Engineer: The site on dihydrofolate reductase from Streptomyces venezuelae mixes aromatic and aliphatic side chains with acids and bases. How does a 63-residue minibinder cover the greasy surfaces while finding partners for the polar groups between them?

The target's sequence is: MTFTATVFIGTSLDGYIARPDDDIHWLTSRGEQAGDMGFFGFLESVDAVIMGRNTYEKVIGFGEENWHYGDRHVGVLSTTLPEGADPRITVYRDLDGLVADLDERGVKHVYPDGGRLIQSFIRAGRVDRFIISVAPVLIGAGHRLFGDLPHDIPLRLDSVSDAGGGFAQLRYTVERRQRA

The starting binder's sequence is: MEEEIEKFASEFAGSDEEFKEKLKEILRRAIKANKAKSLSDLFDEDFNQSQLILIRFGFLKKR

The predicted pose of the binder on its target:
């Protein structure tokens, strides 16, 4: 049995996650009215959080008191981060090794966090669901949530809801072709 | 830098002054630890708003 991977992230209406200079003020300034946009309910279902080295280093930079993953498995996908220095994480060198280990652990629901990691999961065909909170703003340029794809990825709409603060929350499931 | 941190923390924390001051401390620490040149440098495309939501939740739970 393999796991389900879900993307949970905010974008501008025109599909960006940050400005070209990495500013996210347009998103974070709207967060008070939107609250958590259902993130804590979502996180309750998550068995493992996967991040890249860059995201991991930001998180540890916030301090030990700000490590809020609880009993969830935390994996860092990186070719460069040394193994063994942090007992709270498991370092994975590639997606195949990550998938094998998560299957062995009985992980059922995975949350890949961070824009570049998300794009890597999408390109590898490893994302099953998207929960996208769309901010009520056009920013015109920036880092897109979605990069180049070798082919279209069909989606099924599961729901649309008003997340507060002018955010529309879109839930999609990736459609997989049945074997012929 | 400090002006950027103040503006950001004020907007994210709203009227919660205690959380605002704690968030500023956390951001200063993270900037230093990551050798970031600015708050925007820290909040690159790999930074998700979920991390800020987690920080706020942990703070409010302790209170």
């Amino acid at each position: 049995m393999t796991f389900t991977a879900t993307v949970f992230i905010g974008t501008s209406l025109d599909g960006y996650i940050a400005r070209p200079d990495d500013d996210i003020h347009w998103l974070t300034s709207r967060g008070e009215q939107a609250g958590d946009m259902g993130f804590f309910g979502f996180l309750e279902s998550v068995d493992a959080v996967i991040m890249g080295r860059n995201t991991y280093e930001k998180v540890i930079g916030f301090g030990e008191e700000n490590w809020h993953y609880g009993d969830r498995h935390v994996g860092v996908l990186s070719t460069t981060l040394p193994e063994g220095a942090d007992p709270r994480i498991t370092v994975y060198r590639d997606l195949d090794g990550l998938v094998a280990d998560l299957d062995e652990r009985g992980v059922k629901h995975v949350y890949p966090d961070g824009g570049r990691l998300i794009q890597s999961f999408i390109r590898a065909g490893r994302v099953d669901r998207f929960i996208i909170s769309v901010a009520p703003v056009l920013i015109g340029a920036g880092h897109r949530l979605f990069g180049d794809l070798p082919h279209d990825i069909p989606l099924r709409l599961d729901s649309v809801s008003d997340a507060g603060g002018g955010f529309a929350q879109l839930r999609y499931t990736v459609e997989r072709r049945q074997r012929a | 830098m400090e002006e950027e941190i103040e503006k950001f923390a004020s907007e994210f924390a709203g009227s919660d002054e205690e959380f605002k001051e704690k968030l500023k401390e956390i951001l200063r620490r993270a900037i230093k630890a990551n050798k970031a040149k600015s708050l925007s440098d820290l909040f690159d495309e790999d930074f998700n708003q979920s991390q800020l939501i987690l920080i706020r939740f942990g703070f409010l739970k302790k209170r």

Analyst: Each trial tests an answer against the incumbent, the best design so far. Every structure and binding effect here is computed, not measured.

Engineer: Does I26Y/I55Y in the binder favour binding or disfavour it?

Analyst: It is predicted to disfavour it strongly. The isoleucines, in the binder's second and third helices, both lie against target F62, and I55 also meets target N66. With tyrosines, no reliable pose emerges. The larger rings may crowd that patch, though neither can be blamed individually.

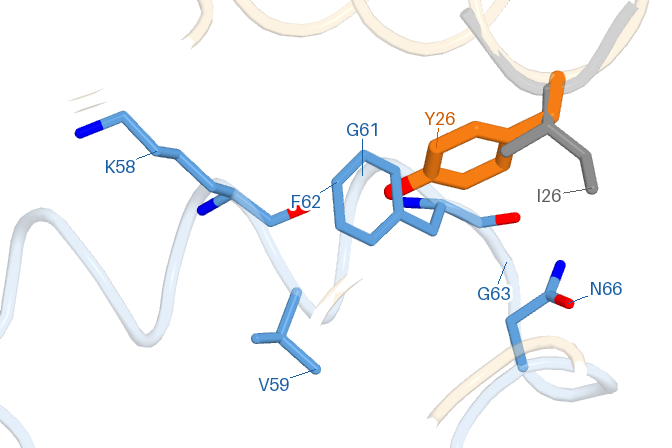
I26Y overlaid on the incumbent's pose near target G61, F62 and N66, with the old side chain gray, the new one orange and target residues blue. These views use one predicted model apiece and draw its polar contacts as dashes; a bond that most other predictions lack is treated as absent in the text.

Engineer: Will the target be bound less tightly after E45R?

Analyst: Yes, far less tightly in the prediction, with no dependable binding mode. E45, in the binder's loop between those helices, forms a salt bridge with target R116 and hydrogen bonds to target H143 and G115. Losing the bridge may be costly in this design, although nearby target D22 could suit a positive charge.

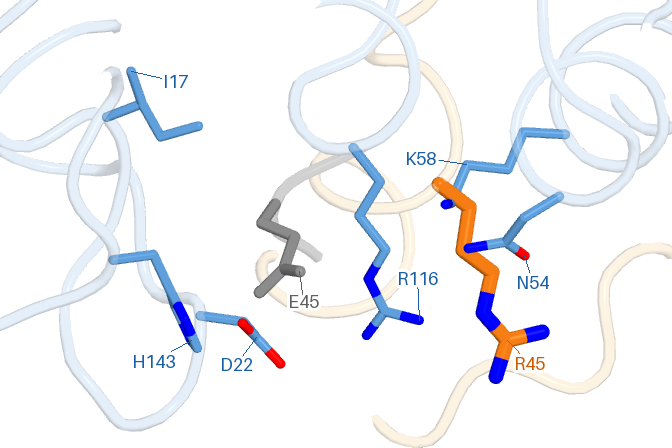
E45R overlaid on the incumbent's pose near target D22, R116 and H143.

Engineer: Evaluate the effect of F43L on affinity.

Analyst: Predicted affinity increases. This loop position rests against target I24 as either residue. Elsewhere, binder A30 gains contact with target G61, binder L54 trades target Y69 for F40, and binder D44 loses its hydrogen bond to target N54. Perhaps the smaller leucine keeps the hydrophobic contact while letting the binder settle differently. F43L is carried forward.

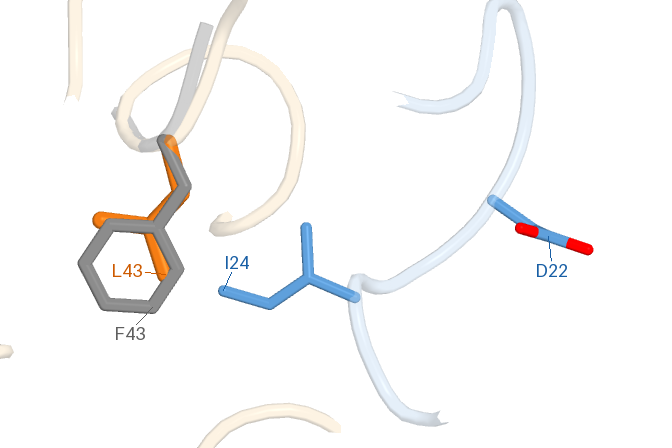
F43L beside target D22 and I24.

Engineer: Predict the outcome of Q51H/I53W on complex formation.

Analyst: Complex formation is predicted to be disfavoured. In the binder's third helix, H51 keeps glutamine's hydrogen bonds to target Y69 and D113 but loses contact with F62. W53 still meets target D36 and F39, but not F40. Binder A30 also loses its backbone hydrogen bond to target G61. The fit may be poorer overall, but the two changes cannot be separated.

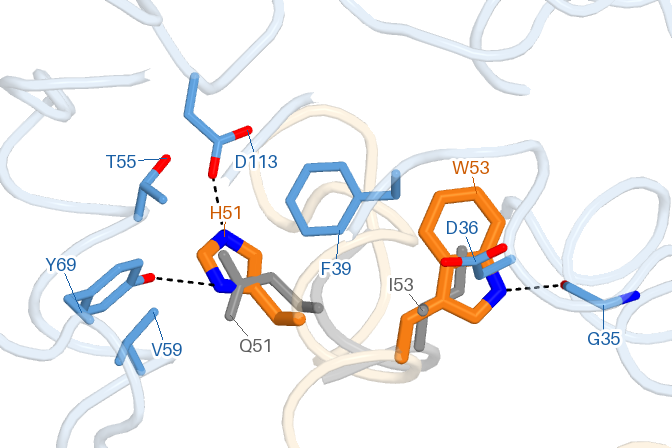
Q51H and I53W among target D36, F39, Y69 and D113.

Engineer: Tell me what K62E does to affinity.

Analyst: It lowers the predicted affinity. Neither residue at this position near the binder's C-terminus makes lasting contact with the target, so direct contacts don't explain it. The added negative charge might be unwelcome near target E65, but that is conjecture.

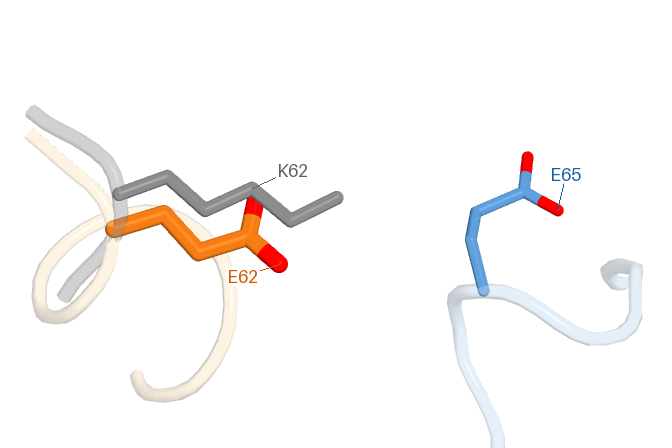
K62E with target E65.

Engineer: Does L42F/E45R favour binding or disfavour it?

Analyst: The prediction disfavours it heavily, giving no trustworthy pose. In the incumbent's loop, the backbone of L42 hydrogen-bonds to target K58, and E45 pairs with target R116. E45R has already done as badly alone in the starting design, so this says little about phenylalanine.

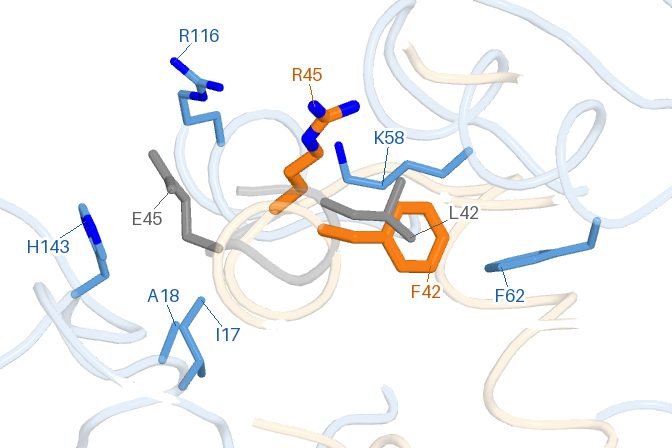
L42F and E45R overlaid on the incumbent's pose near target K58, F62 and R116.

Engineer: Will the target be bound less tightly after F47Y/S50A?

Analyst: Yes, it is expected to be bound much less tightly, and the binder finds no convincing position. Its loop residue F47 lies against target K58 and F62, while S50, in its third helix, touches target F39 and hydrogen-bonds to Y111. One change adds a hydroxyl at a nonpolar contact and the other removes a bonded hydroxyl. Either could be responsible.

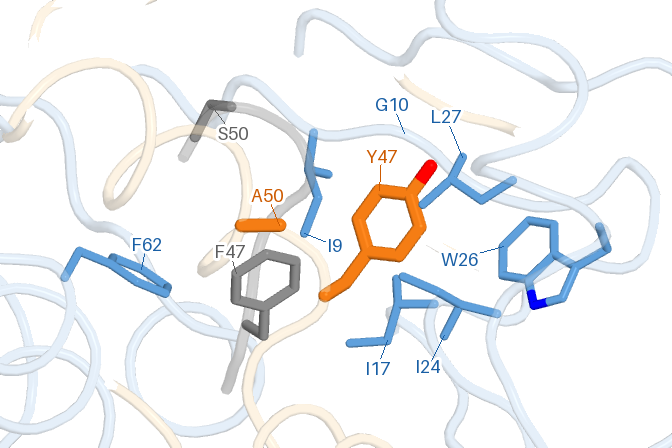
F47Y and S50A overlaid on the incumbent's pose near target I24, L27 and F62.

Engineer: Evaluate E45R alone, now that the binder carries L43.

Analyst: Computed affinity decreases sharply, again without a reliable pose. Here E45 sits among target I17, R116 and H143, with its salt bridge intact. Evidently L43 is not enough to make the model accept the charge reversal.

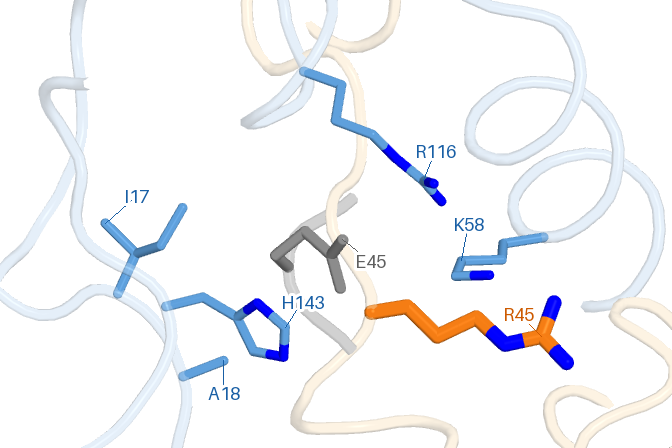
E45R overlaid on the incumbent's pose near target I17, R116 and H143.

Engineer: Predict the outcome of N34Q/F57L.

Analyst: Complex formation is predicted to be strongly disfavoured, with no settled arrangement. N34, in the binder's second helix, hydrogen-bonds to the backbone of target E57, and binder F57, in the third, leans on target F40. A longer amide might overshoot its partner, but the effect of leucine is not isolated.

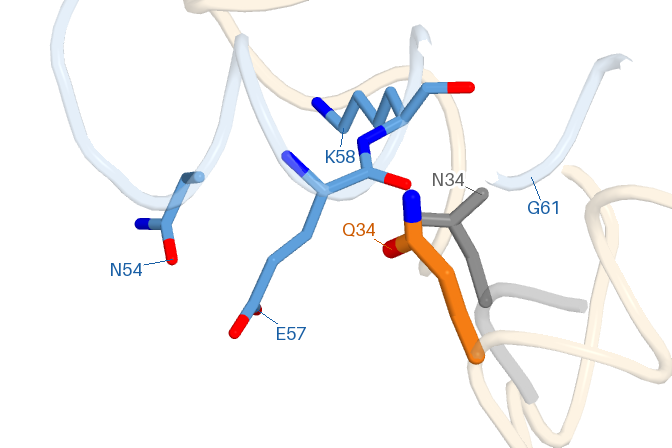
N34Q near target N54, E57, K58 and G61.

Engineer: Tell me what D44E/I55Y does to affinity.

Analyst: It lowers the modelled affinity greatly, leaving the pose uncertain. D44, in the binder's loop, forms a salt bridge with target K58, and glutamate keeps the charge but lengthens the reach. Binder I55 meets target F62 and N66. I55Y has now appeared in two poor pairs, which makes it suspect without clearing D44E.

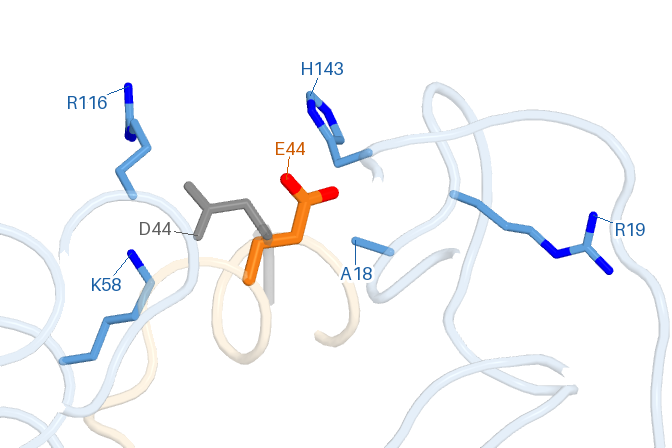
D44E overlaid on the incumbent's pose near target K58, R116 and H143.

Engineer: Does E45I/N48H favour binding or disfavour it?

Analyst: It disfavours predicted binding by a wide margin, and no credible pose results. Isoleucine cannot reproduce E45's salt bridge with target R116. N48, also in the binder's loop, hydrogen-bonds to target Y111, D113 and the backbone of target F8, a geometry that a histidine ring may not match. Both changes could contribute.

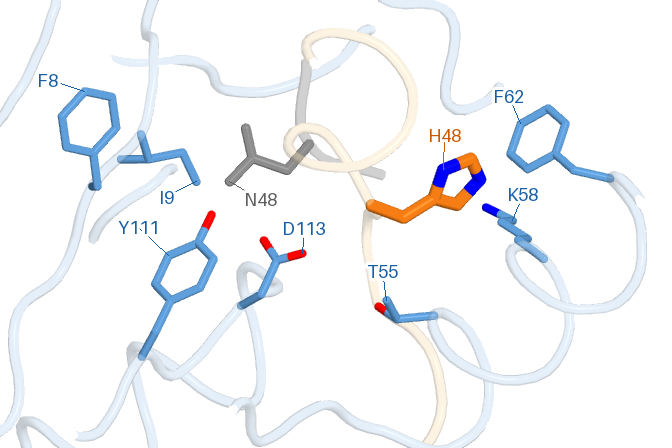
N48H near target F8, Y111 and D113.

Engineer: Will the target be bound less tightly after E45R/I53W?

Analyst: No, more tightly, by the prediction. Binder R45 forms a salt bridge with target D22 and hydrogen-bonds to H143, keeping the backbone bond to G115, although it lies near the like charge of R116. Binder W53 retains isoleucine's contacts with target D36, F39 and F40 and extends to target F8 and M37.

E45R fared badly alone, and I53W lost ground alongside Q51H, so the gain belongs to this combination. Tryptophan's broader contact may steady a pose in which arginine can use D22. Both are carried forward.

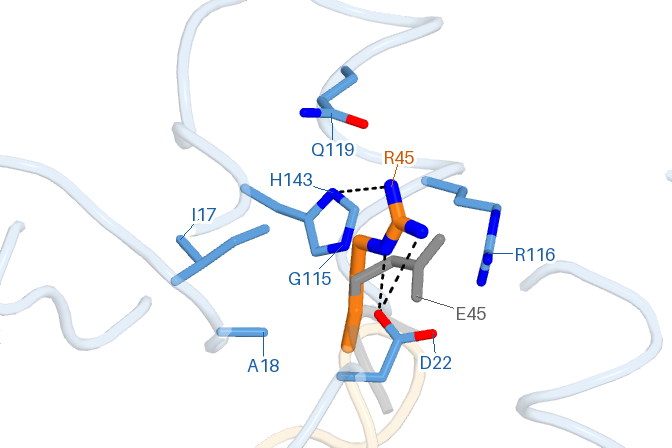
E45R among target D22, G115, R116 and H143.

Engineer: Evaluate the effect of L42F/F57E on affinity.

Analyst: Affinity is predicted to increase. Binder F42 keeps the backbone hydrogen bond to target K58 and adds packing against K58 and F62, as suits an aromatic ring beside a lysine's aliphatic stem and another ring. Binder E57 still touches target F40, so that contact does not require phenylalanine. The new packing is a plausible cause, though neither change is isolated. Both join the incumbent.

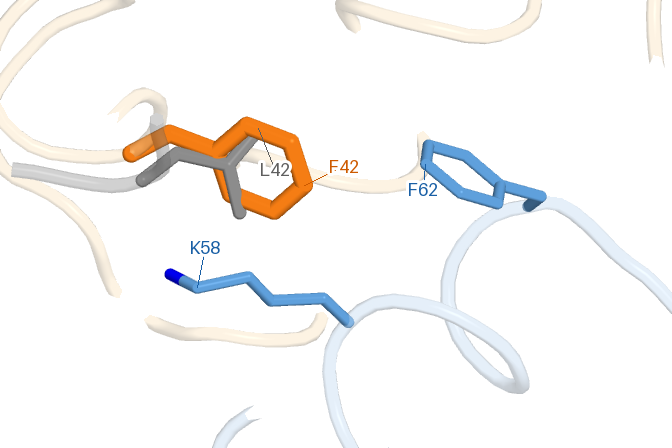
L42F beside target K58 and F62.

Engineer: Predict the outcome of E11L.

Analyst: Complex formation is predicted to suffer greatly, with no dependable pose. E11, in the binder's first helix, only grazes target S29 in the incumbent, so its contacts don't account for so large an effect.

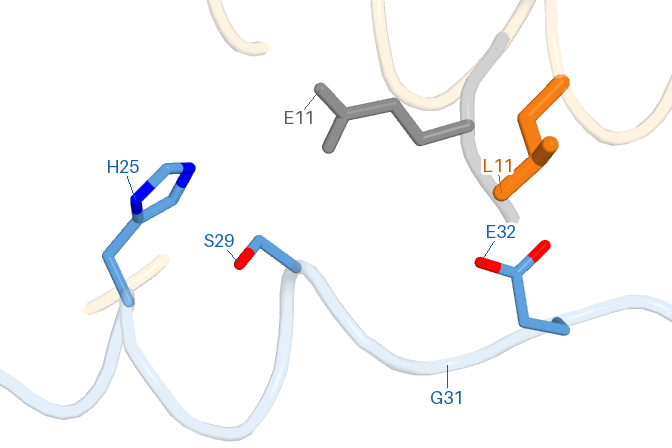
E11L overlaid on the incumbent's pose near target H25, S29 and E32.

Engineer: Tell me what R29H/D44Q does to affinity.

Analyst: It lowers the expected affinity steeply, and the binder cannot be placed reliably. R29, in its second helix, pairs with target E65 and hydrogen-bonds to the backbone of target F62. Binder D44 pairs with target K58. Shorter, mostly neutral histidine and uncharged glutamine would probably forfeit both salt bridges, though their shares of the loss are unknown.

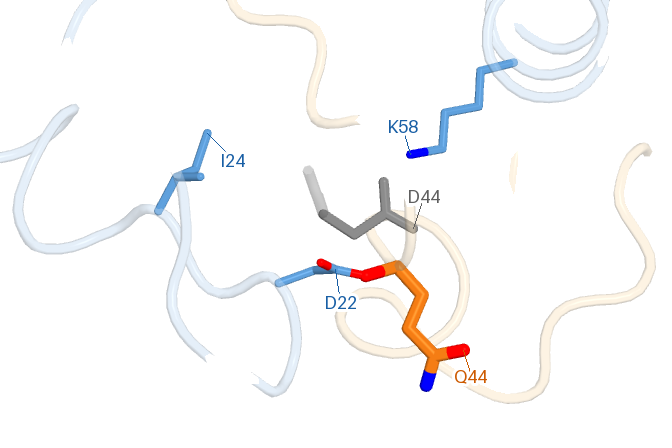
D44Q near target D22, I24 and K58.

Engineer: Does A30N/D46S favour binding or disfavour it?

Analyst: It is predicted to disfavour it severely, with no clear binding mode. A30, in the binder's second helix, sits against target G61 and F62, close enough for a backbone hydrogen bond to G61, so asparagine may not fit. D46, in the binder's loop, forms a salt bridge with target R116 and hydrogen bonds to target N54, T55 and the R116 backbone. Serine lacks its charge and reach. Either change could explain the result.

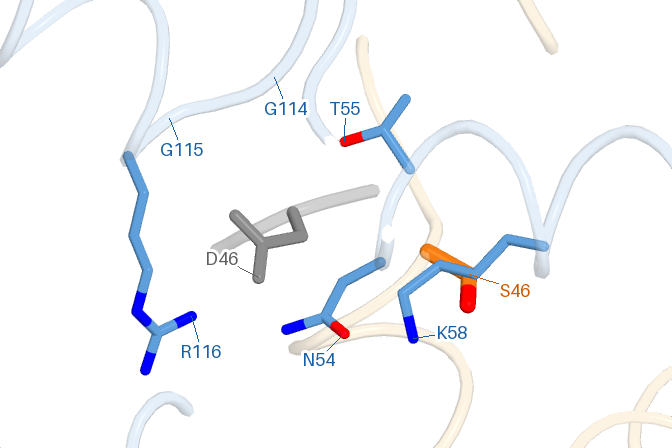
D46S overlaid on the incumbent's pose near target N54, T55 and R116.

Engineer: Which design is best overall?

Analyst: The one carrying L42F/F43L/E45R/I53W/F57E. It is predicted to bind far better than the starting design, with a confidently modelled interface.

Its sequence is: MEEEIEKFASEFAGSDEEFKEKLKEILRRAIKANKAKSLSDFLDRDFNQSQLWLIREGFLKKR

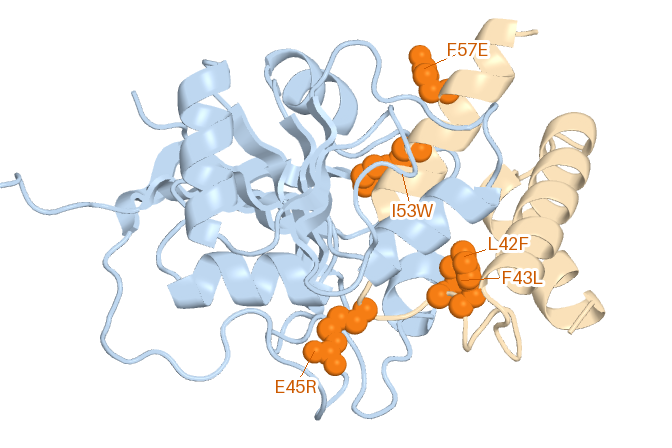
The final complex, with the target pale blue, the binder pale orange and side chains that differ from the start as orange spheres.

Engineer: What does this target want from a binder?

Analyst: The predictions favour a binder loop that combines packing with matched charges. F42 and F47 cover target K58 and F62, and L43 meets target I24. Short acids at binder positions 44 and 46 pair with target K58 and R116. Arginine at 45 reaches target D22, but is favoured only alongside W53, which spreads over target F8, M37, F39 and F40.

The favoured designs also keep polar N48, S50 and Q51 for hydrogen bonds around target Y69, Y111 and D113. Around target F62, they keep aliphatic I26 and I55 and a small A30, with R29 reaching target E65 and N34 bonding to the target backbone.

The predictions argue against adding bulk at binder positions 26, 30 and 55, or disturbing those hydrogen bonds and salt bridges, although that evidence comes mostly from paired changes. They also disfavour E11L and K62E, even though those binder positions make little or no contact with the target.